Engineer: The surface this minibinder covers is a largely helical patch of a sel1 repeat family protein from Motiliproteus, lined with tyrosines and glutamates.

The target is: MRNAITSLWLGLVLALGSPLGFGQTPDSLSETDMALGYYKPLAEQGGAYAQLTIGEIYMEGAGVKQDLVEAYAWFAVASAQGVDEATAIMEHVYTKLDEAEREQARALAEQYIEHYSAP

The starting binder is: QSPQEIAEFIDRLMYLIFKARKRVKERGIKMSKEDKEKLLTIFQGQTFKSNEEALAYVREVVDQLPPEVREIMLEELEKLQ

Computed backbone of the complex, before any changes:
């Protein structure tokens, strides 16, 4: 079980190293779009530094609309996985959120930790 | 060295390369399309038996970059210590 999940994650990292990994280069990909598409599957499979990367992409709006709530949640799962760098950034982002956003961010972080933490 | 440990190390290397690319952009340093694609797909088709092998490969690619870009990349890679 643990080895099968690890193997899928490693296989996904290697497959995403190709221009498409599984076929033709998409016609509309830009460098920015390719960055999000490149890291998102890794983050969803539990790659802690990929989660940190996605958080920074959303925090800065790099090729996507800035979304500090989304960024917080990705930083939270990376932090829960022991990436200390994510913890400091997460706390910094939290200070920029209003109270409603903080409630949303905490709820989303709980969901992401449950769904995207490595086994 | 286990495949999981190597995958985790590659995950961290990808993050450091992302940080370096961000710093290059923030400083207004232009990179060729070829160099941008090389870094974005740096691990395409690669496998490694150790962290040391993966890092050596990354350093080899970085050594081929223009001096301004190479300096920033090396600074980020030093954070592995």
């Amino acid at each position: 079980m643990r080895n099968a999940i690890t193997s899928l994650w490693l296989g996904l990292v290697l497959a995403l190293g190709s221009p498409l990994g599984f076929g033709q280069t998409p016609d509309s990909l830009s460098e920015t779009d390719m960055a999000l598409g490149y890291y998102k599957p890794l983050a969803e499979q539990g790659g802690a530094y990929a989660q940190l990367t996605i958080g920074e992409i959303y925090m800065e709006g790099a090729g996507v609309k800035q979304d500090l709530v989304e960024a917080y949640a990705w930083f939270a799962v990376a932090s829960a996985q022991g990436v200390d760098e994510a913890t400091a950034i997460m706390e910094h982002v939290y200070t920029k959120l209003d109270e409603a956003e903080r409630e949303q961010a905490r709820a989303l972080a709980e969901q992401y930790i449950e769904h995207y933490s490595a086994p | 060295q286990s495949p999981q440990e190597i995958a985790e190390f590659i995950d961290r290397l990808m993050y450091l390369i992302f940080k370096a690319r961000k710093r290059v952009k923030e400083r207004g340093i232009k990179m060729s399309k070829e160099d941008k694609e090389k870094l974005l797909t740096i691990f395409q088709g690669q496998t490694f038996k150790s962290n040391e092998e993966a890092l050596a490969y990354v350093r080899e690619v970085v050594d081929q970059l223009p001096p301004e870009v190479r300096e920033i990349m090396l600074e980020e890679l030093e954070k592995l210590q």

Analyst: None of these binders has been made or assayed, so every structure and outcome is a prediction. On the binder's first helix, D11 hydrogen-bonds to the backbone of target A48, Y49 and A50, while M14, Y15 and F18 rest against target tyrosines. Binder K19, R21 and K22 pair with glutamates, and the second helix reaches target E31 and M34.

Engineer: What does D11F+F18S, on the first helix, do?

Analyst: It scores far below the starting design. D11 loses its backbone-binding carboxylate, and serine replaces a ring that lies against target Y39, T53, E56 and I57. The mutant cannot be placed reliably, and either loss could be responsible.

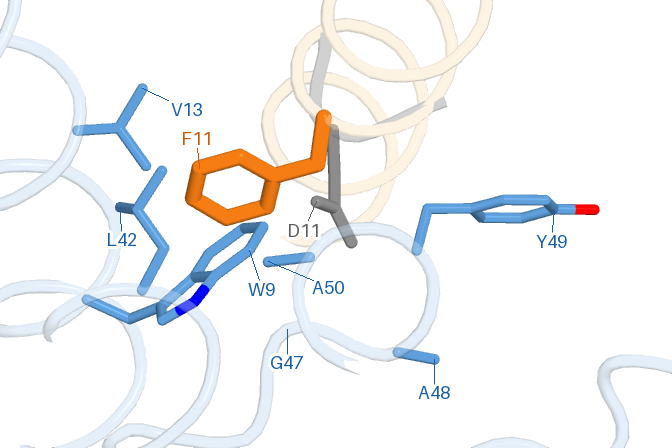
Binder D11F overlaid on the earlier pose, with the old side chain gray, the new one orange, and target residues including G47, A48, Y49 and A50 blue. Only one of the repeated predictions is pictured each time, with dashes for its possible hydrogen bonds; the text follows the consensus of the predictions, so the two can differ.

Engineer: And Y15K+R21H, farther along that helix?

Analyst: That comes out far behind in the prediction, with no dependable binding position. Y15 ordinarily covers target Y49, L52 and T53 and hydrogen-bonds to target E56, while R21 pairs with target E31. Lysine probably cannot replace the broad aromatic surface, though the edits are not separated.

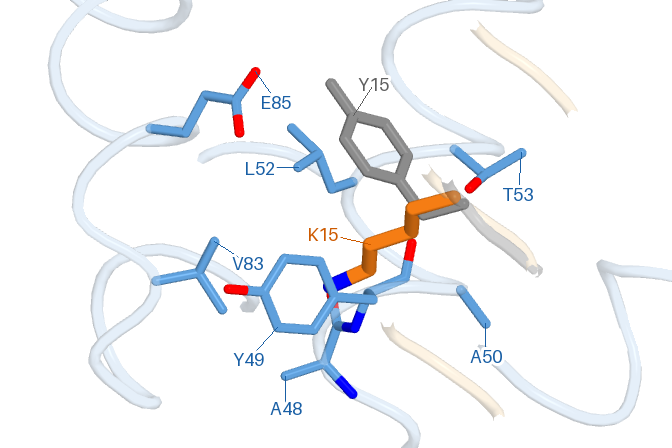
Binder Y15K overlaid on the earlier pose, beside target Y49, L52 and T53.

Engineer: How about D11E+R21D+Q44N?

Analyst: It is predicted to be deleterious, and the binder docks differently. E11 only grazes the backbone that D11 holds, suggesting that the extra carbon misplaces the carboxylate. D21 leaves target E31 for S28 and L29, and the binder's loop residue 44 loses target P19.

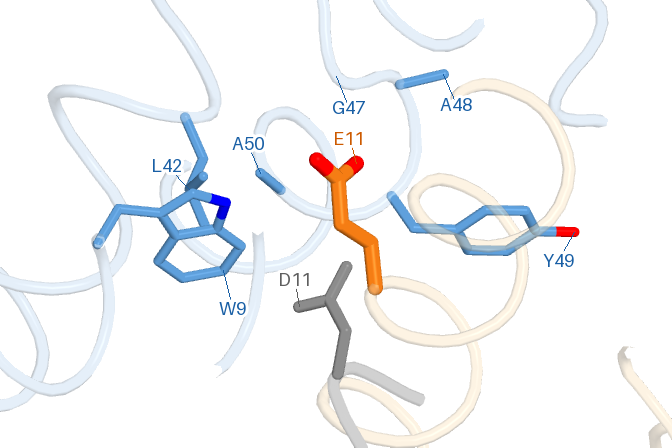
Binder D11E with target G47, A48, Y49 and A50.

Engineer: What happens with R21E+K22L, late in the first helix?

Analyst: The pair is predicted to destabilize the complex greatly. Salt bridges from R21 to target E31 and from K22 to target E56 and E60 vanish as the binder shifts. Removing positive charges and adding a negative one likely suits this acidic surface poorly.

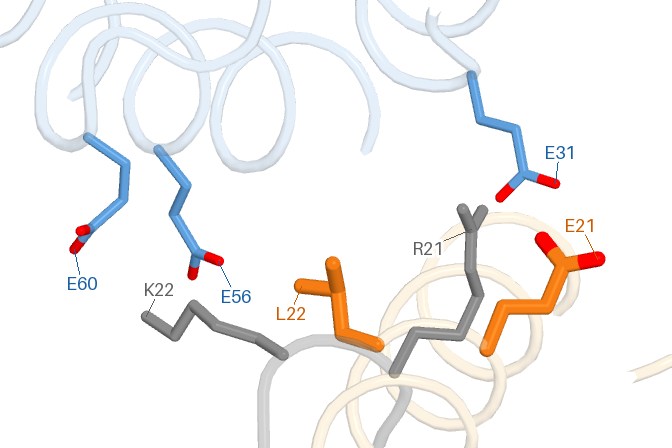
Binder R21E+K22L with target E31, E56 and E60.

Engineer: And D11I+F18L?

Analyst: This mutant scores far below the start and has no trustworthy placement. Isoleucine's side chain cannot hydrogen-bond to the target backbone, and leucine offers target Y39 and I57 no flat ring. Both changes may contribute.

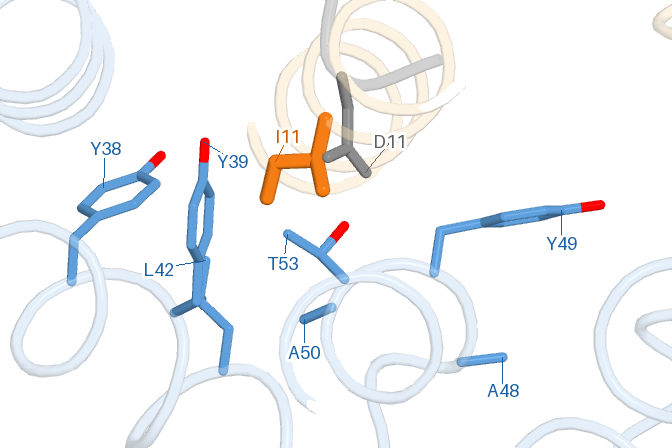
Binder D11I with target L42, A48, Y49 and A50.

Engineer: What about A7V+M14I+T41A, spanning the first helix and a loop?

Analyst: It is predicted to be neutral, so the start remains the running best. In a shifted arrangement, V7 loses target W9, I14 keeps target Y39 but not Y38 or L42, and A41 brushes target Y38. Methionine therefore seems replaceable at position 14.

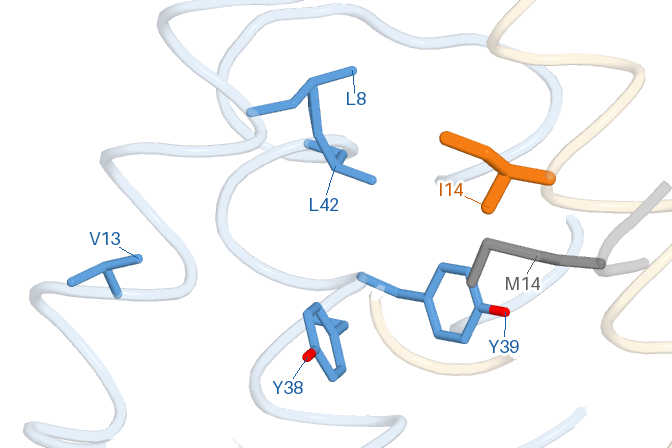
Binder M14I with target Y38, Y39 and L42.

Engineer: How does M14N+L40F fare?

Analyst: It comes out ahead in the prediction and becomes the running best. N14 gives up target L42 but gains a hydrogen bond to target Y38. On the second helix, L40 touches only target M34, whereas F40 also reaches A35 and Y38. The larger ring, the new bond or both may outweigh binder K36's lost packing against target E31 as the binder shifts.

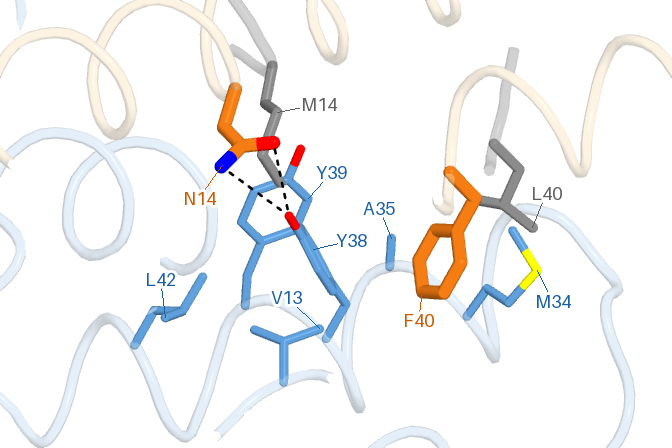
Binder M14N+L40F with target M34, A35, Y38 and Y39.

Engineer: With those carried forward, what does P3L+R21M+K22L do?

Analyst: It scores below the running best. P3 has little contact to lose, but the salt bridges to target E31, E56 and E60 go. The binder also moves, costing N14 its packing on target Y38 and F18 its contact with target E56. Lost charge pairing is a plausible cause.

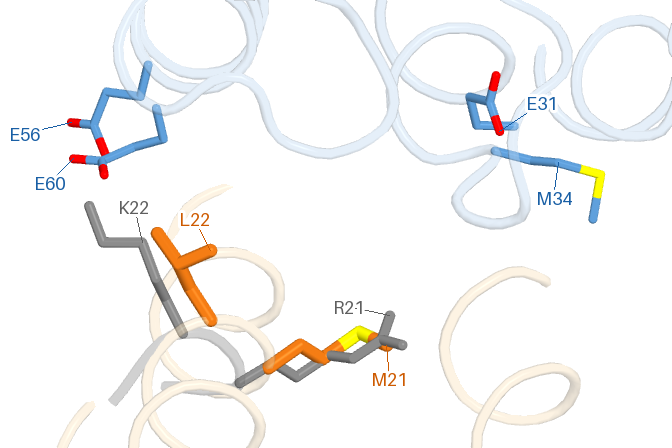
Binder R21M+K22L with target E31, E56 and E60.

Engineer: And I6K+A7E, early in the first helix?

Analyst: That is predicted to be deleterious. Position 6 has no lasting target contact either way, while E7 loses alanine's contact with target W9. The binder shifts, separating D11 from target W9 and K22 from target E56, so the cost may be partly indirect.

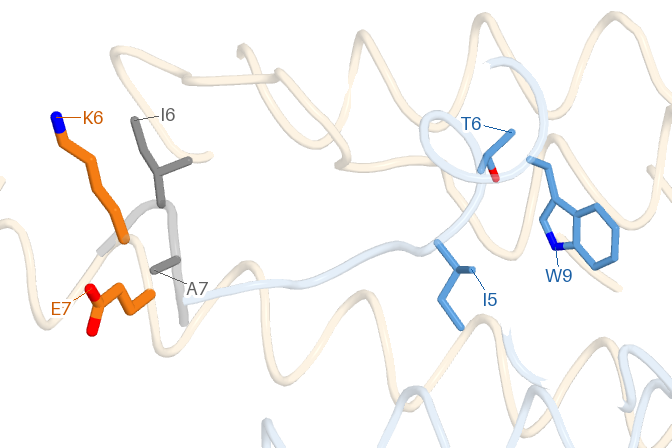
Binder I6K+A7E with target I5, T6 and W9.

Engineer: What about N14R+F18Y?

Analyst: It scores about level with the running best and is not kept. R14 preserves the hydrogen bond to target Y38 and adds packing on target Y39 and L42. Y18 retains target Y39, T53 and I57, although both it and K22 lose target E56. Tyrosine's ring apparently does much of phenylalanine's job, unless the edits offset each other.

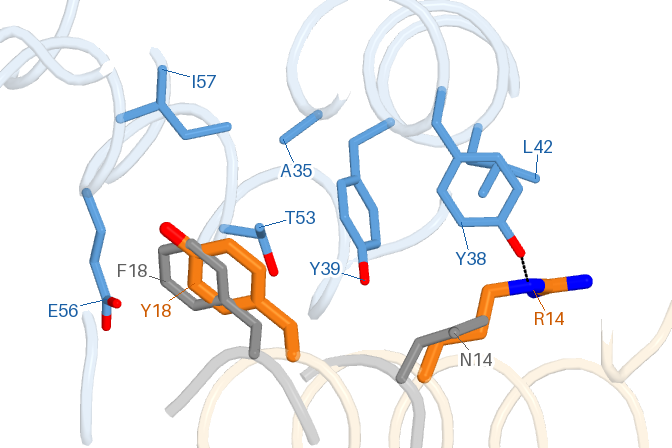
Binder N14R+F18Y with target Y38, Y39, T53 and I57.

Engineer: And R12I+F18L, in the same helix?

Analyst: The prediction puts it far behind, without a credible docked position. R12 normally lies against target Y49, and F18 against target Y39, T53, E56 and I57. Shorter, branched side chains may cover these surfaces poorly, but neither edit can be blamed alone.

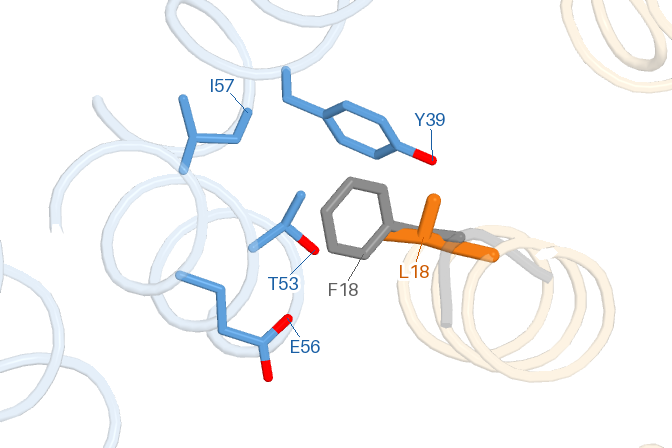
Binder F18L with target Y39, T53, E56 and I57.

Engineer: What does Q4R+R21M give?

Analyst: It scores above the running best and takes its place. Q4 only skims target I5, R4 makes no lasting contact, and M21 loses the salt bridge to target E31. As the binder shifts, T41 settles against target Y38, N14 lets go of that tyrosine, and D11 leaves target W9. These contacts do not explain the gain, but R21's salt bridge appears dispensable.

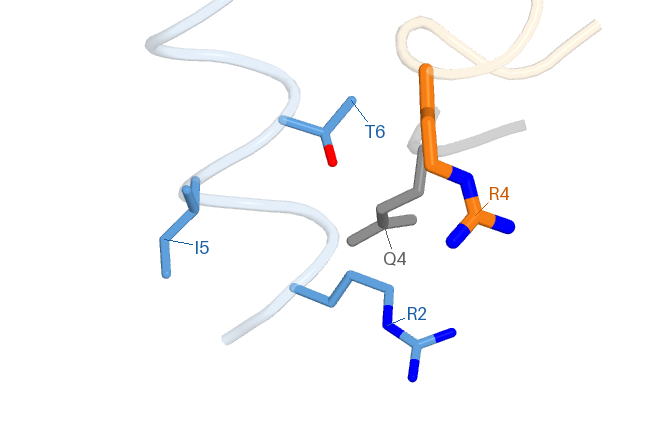
Binder Q4R with target R2, I5 and T6.

Engineer: Building on that, how about L13I+K33R+T41S?

Analyst: It is predicted to stabilize the complex and becomes the running best. On the second helix, K33 hydrogen-bonds to the backbone of target D27. R33 bonds to that of target P26, D27 and L29 and lies against target M34, plausibly because arginine has more spread-out donors.

Position 13 stays off the interface and S41 eases away from target Y38, while N14 regains that tyrosine and F40 reaches target E31. R33 is the likeliest contributor, though no mutant isolates it.

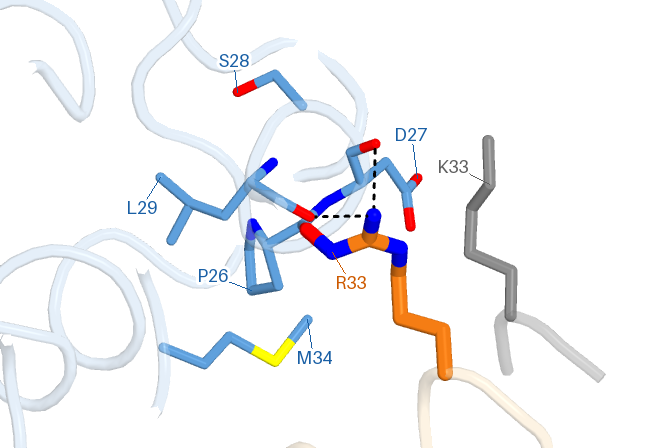
Binder K33R with target P26, D27, L29 and M34.

Engineer: What happens with K19T+E37G+F40S, across both helices?

Analyst: It is predicted to be strongly deleterious. T19 loses the salt bridge to target E56. F40 spans target E31, M34, A35, Y38 and Y39, whereas serine only grazes M34 and Y38. Position 37 hardly meets the target either way, but glycine may loosen its helix. The binder shifts, and R33 loses its bond to target L29.

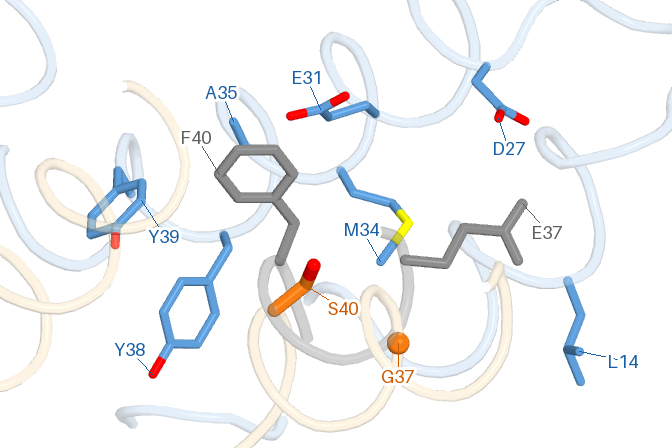
Binder E37G+F40S with target E31, M34, A35, Y38 and Y39.

Engineer: And D11F+N14F?

Analyst: That scores far below the running best, with no reliable placement. Phenylalanine can reproduce neither D11's hydrogen bonds to the target backbone nor N14's to target Y38, and the added bulk may crowd the interface.

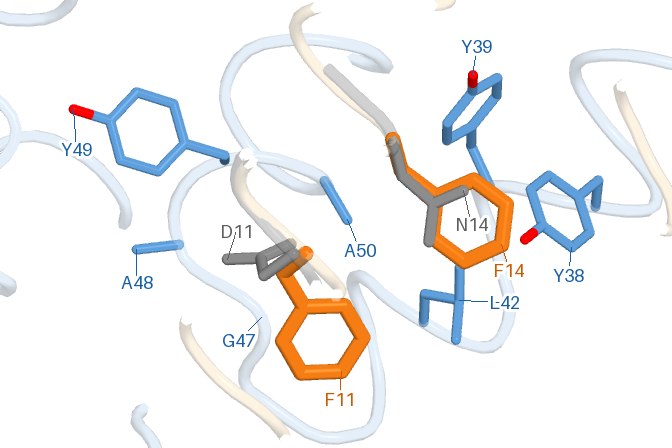
Binder D11F+N14F overlaid on the earlier pose, beside target Y38, Y39, A48 and Y49.

Engineer: How does F18Y+F40R+I42A do?

Analyst: It comes out far behind in the prediction, docked differently. R40 abandons the patch around target M34 and Y38 for target V13, Y18 keeps only target T53 and I57, and binder A42, in the loop, loses a faint contact with target Y38. Since F18Y is tolerated in another mutant, putting a charge on F40's largely nonpolar patch is the likelier problem.

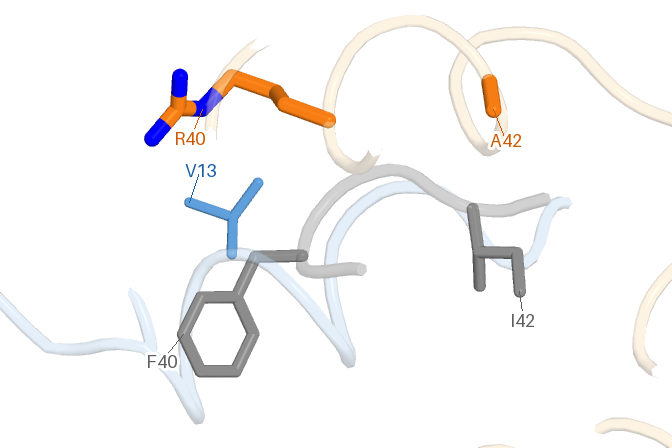
Binder F40R+I42A with target V13, the old binder overlaid on the new pose.

Engineer: Which design is best overall?

Analyst: The one carrying Q4R+L13I+M14N+R21M+K33R+L40F+T41S, which scores far above the start and has a confidently predicted interface.

Its sequence is: QSPREIAEFIDRINYLIFKAMKRVKERGIKMSREDKEKLFSIFQGQTFKSNEEALAYVREVVDQLPPEVREIMLEELEKLQ

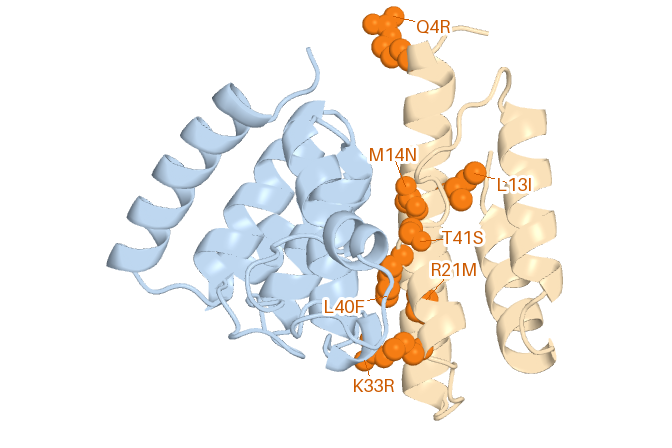
The whole final complex, with the target pale blue, the binder pale orange and side chains that differ from the start as orange spheres.

Engineer: So what does this target want from a binder?

Analyst: On the first helix, the predictions favor a short carboxylate, D11, against the backbone of target A48 to A50, with R12 beside target Y49. They favor aromatic rings at 15 and 18 over target Y49, T53 and Y39, and positive charges at 19 and 22 facing target E56 and E60. Position 14 is more permissive, with either asparagine or arginine bonding to target Y38.

On the second helix, they favor R33 against the backbone around target D27, K36 paired with target E31, and a large hydrophobic ring at 40 over target M34, A35 and Y38.

Because every mutant combines edits, these preferences are inferences. R21 can go, but the predictions argue against replacing D11, removing the rings at 15 or 18, stripping the lysines at 19 or 22, or putting a small polar or charged side chain at 40.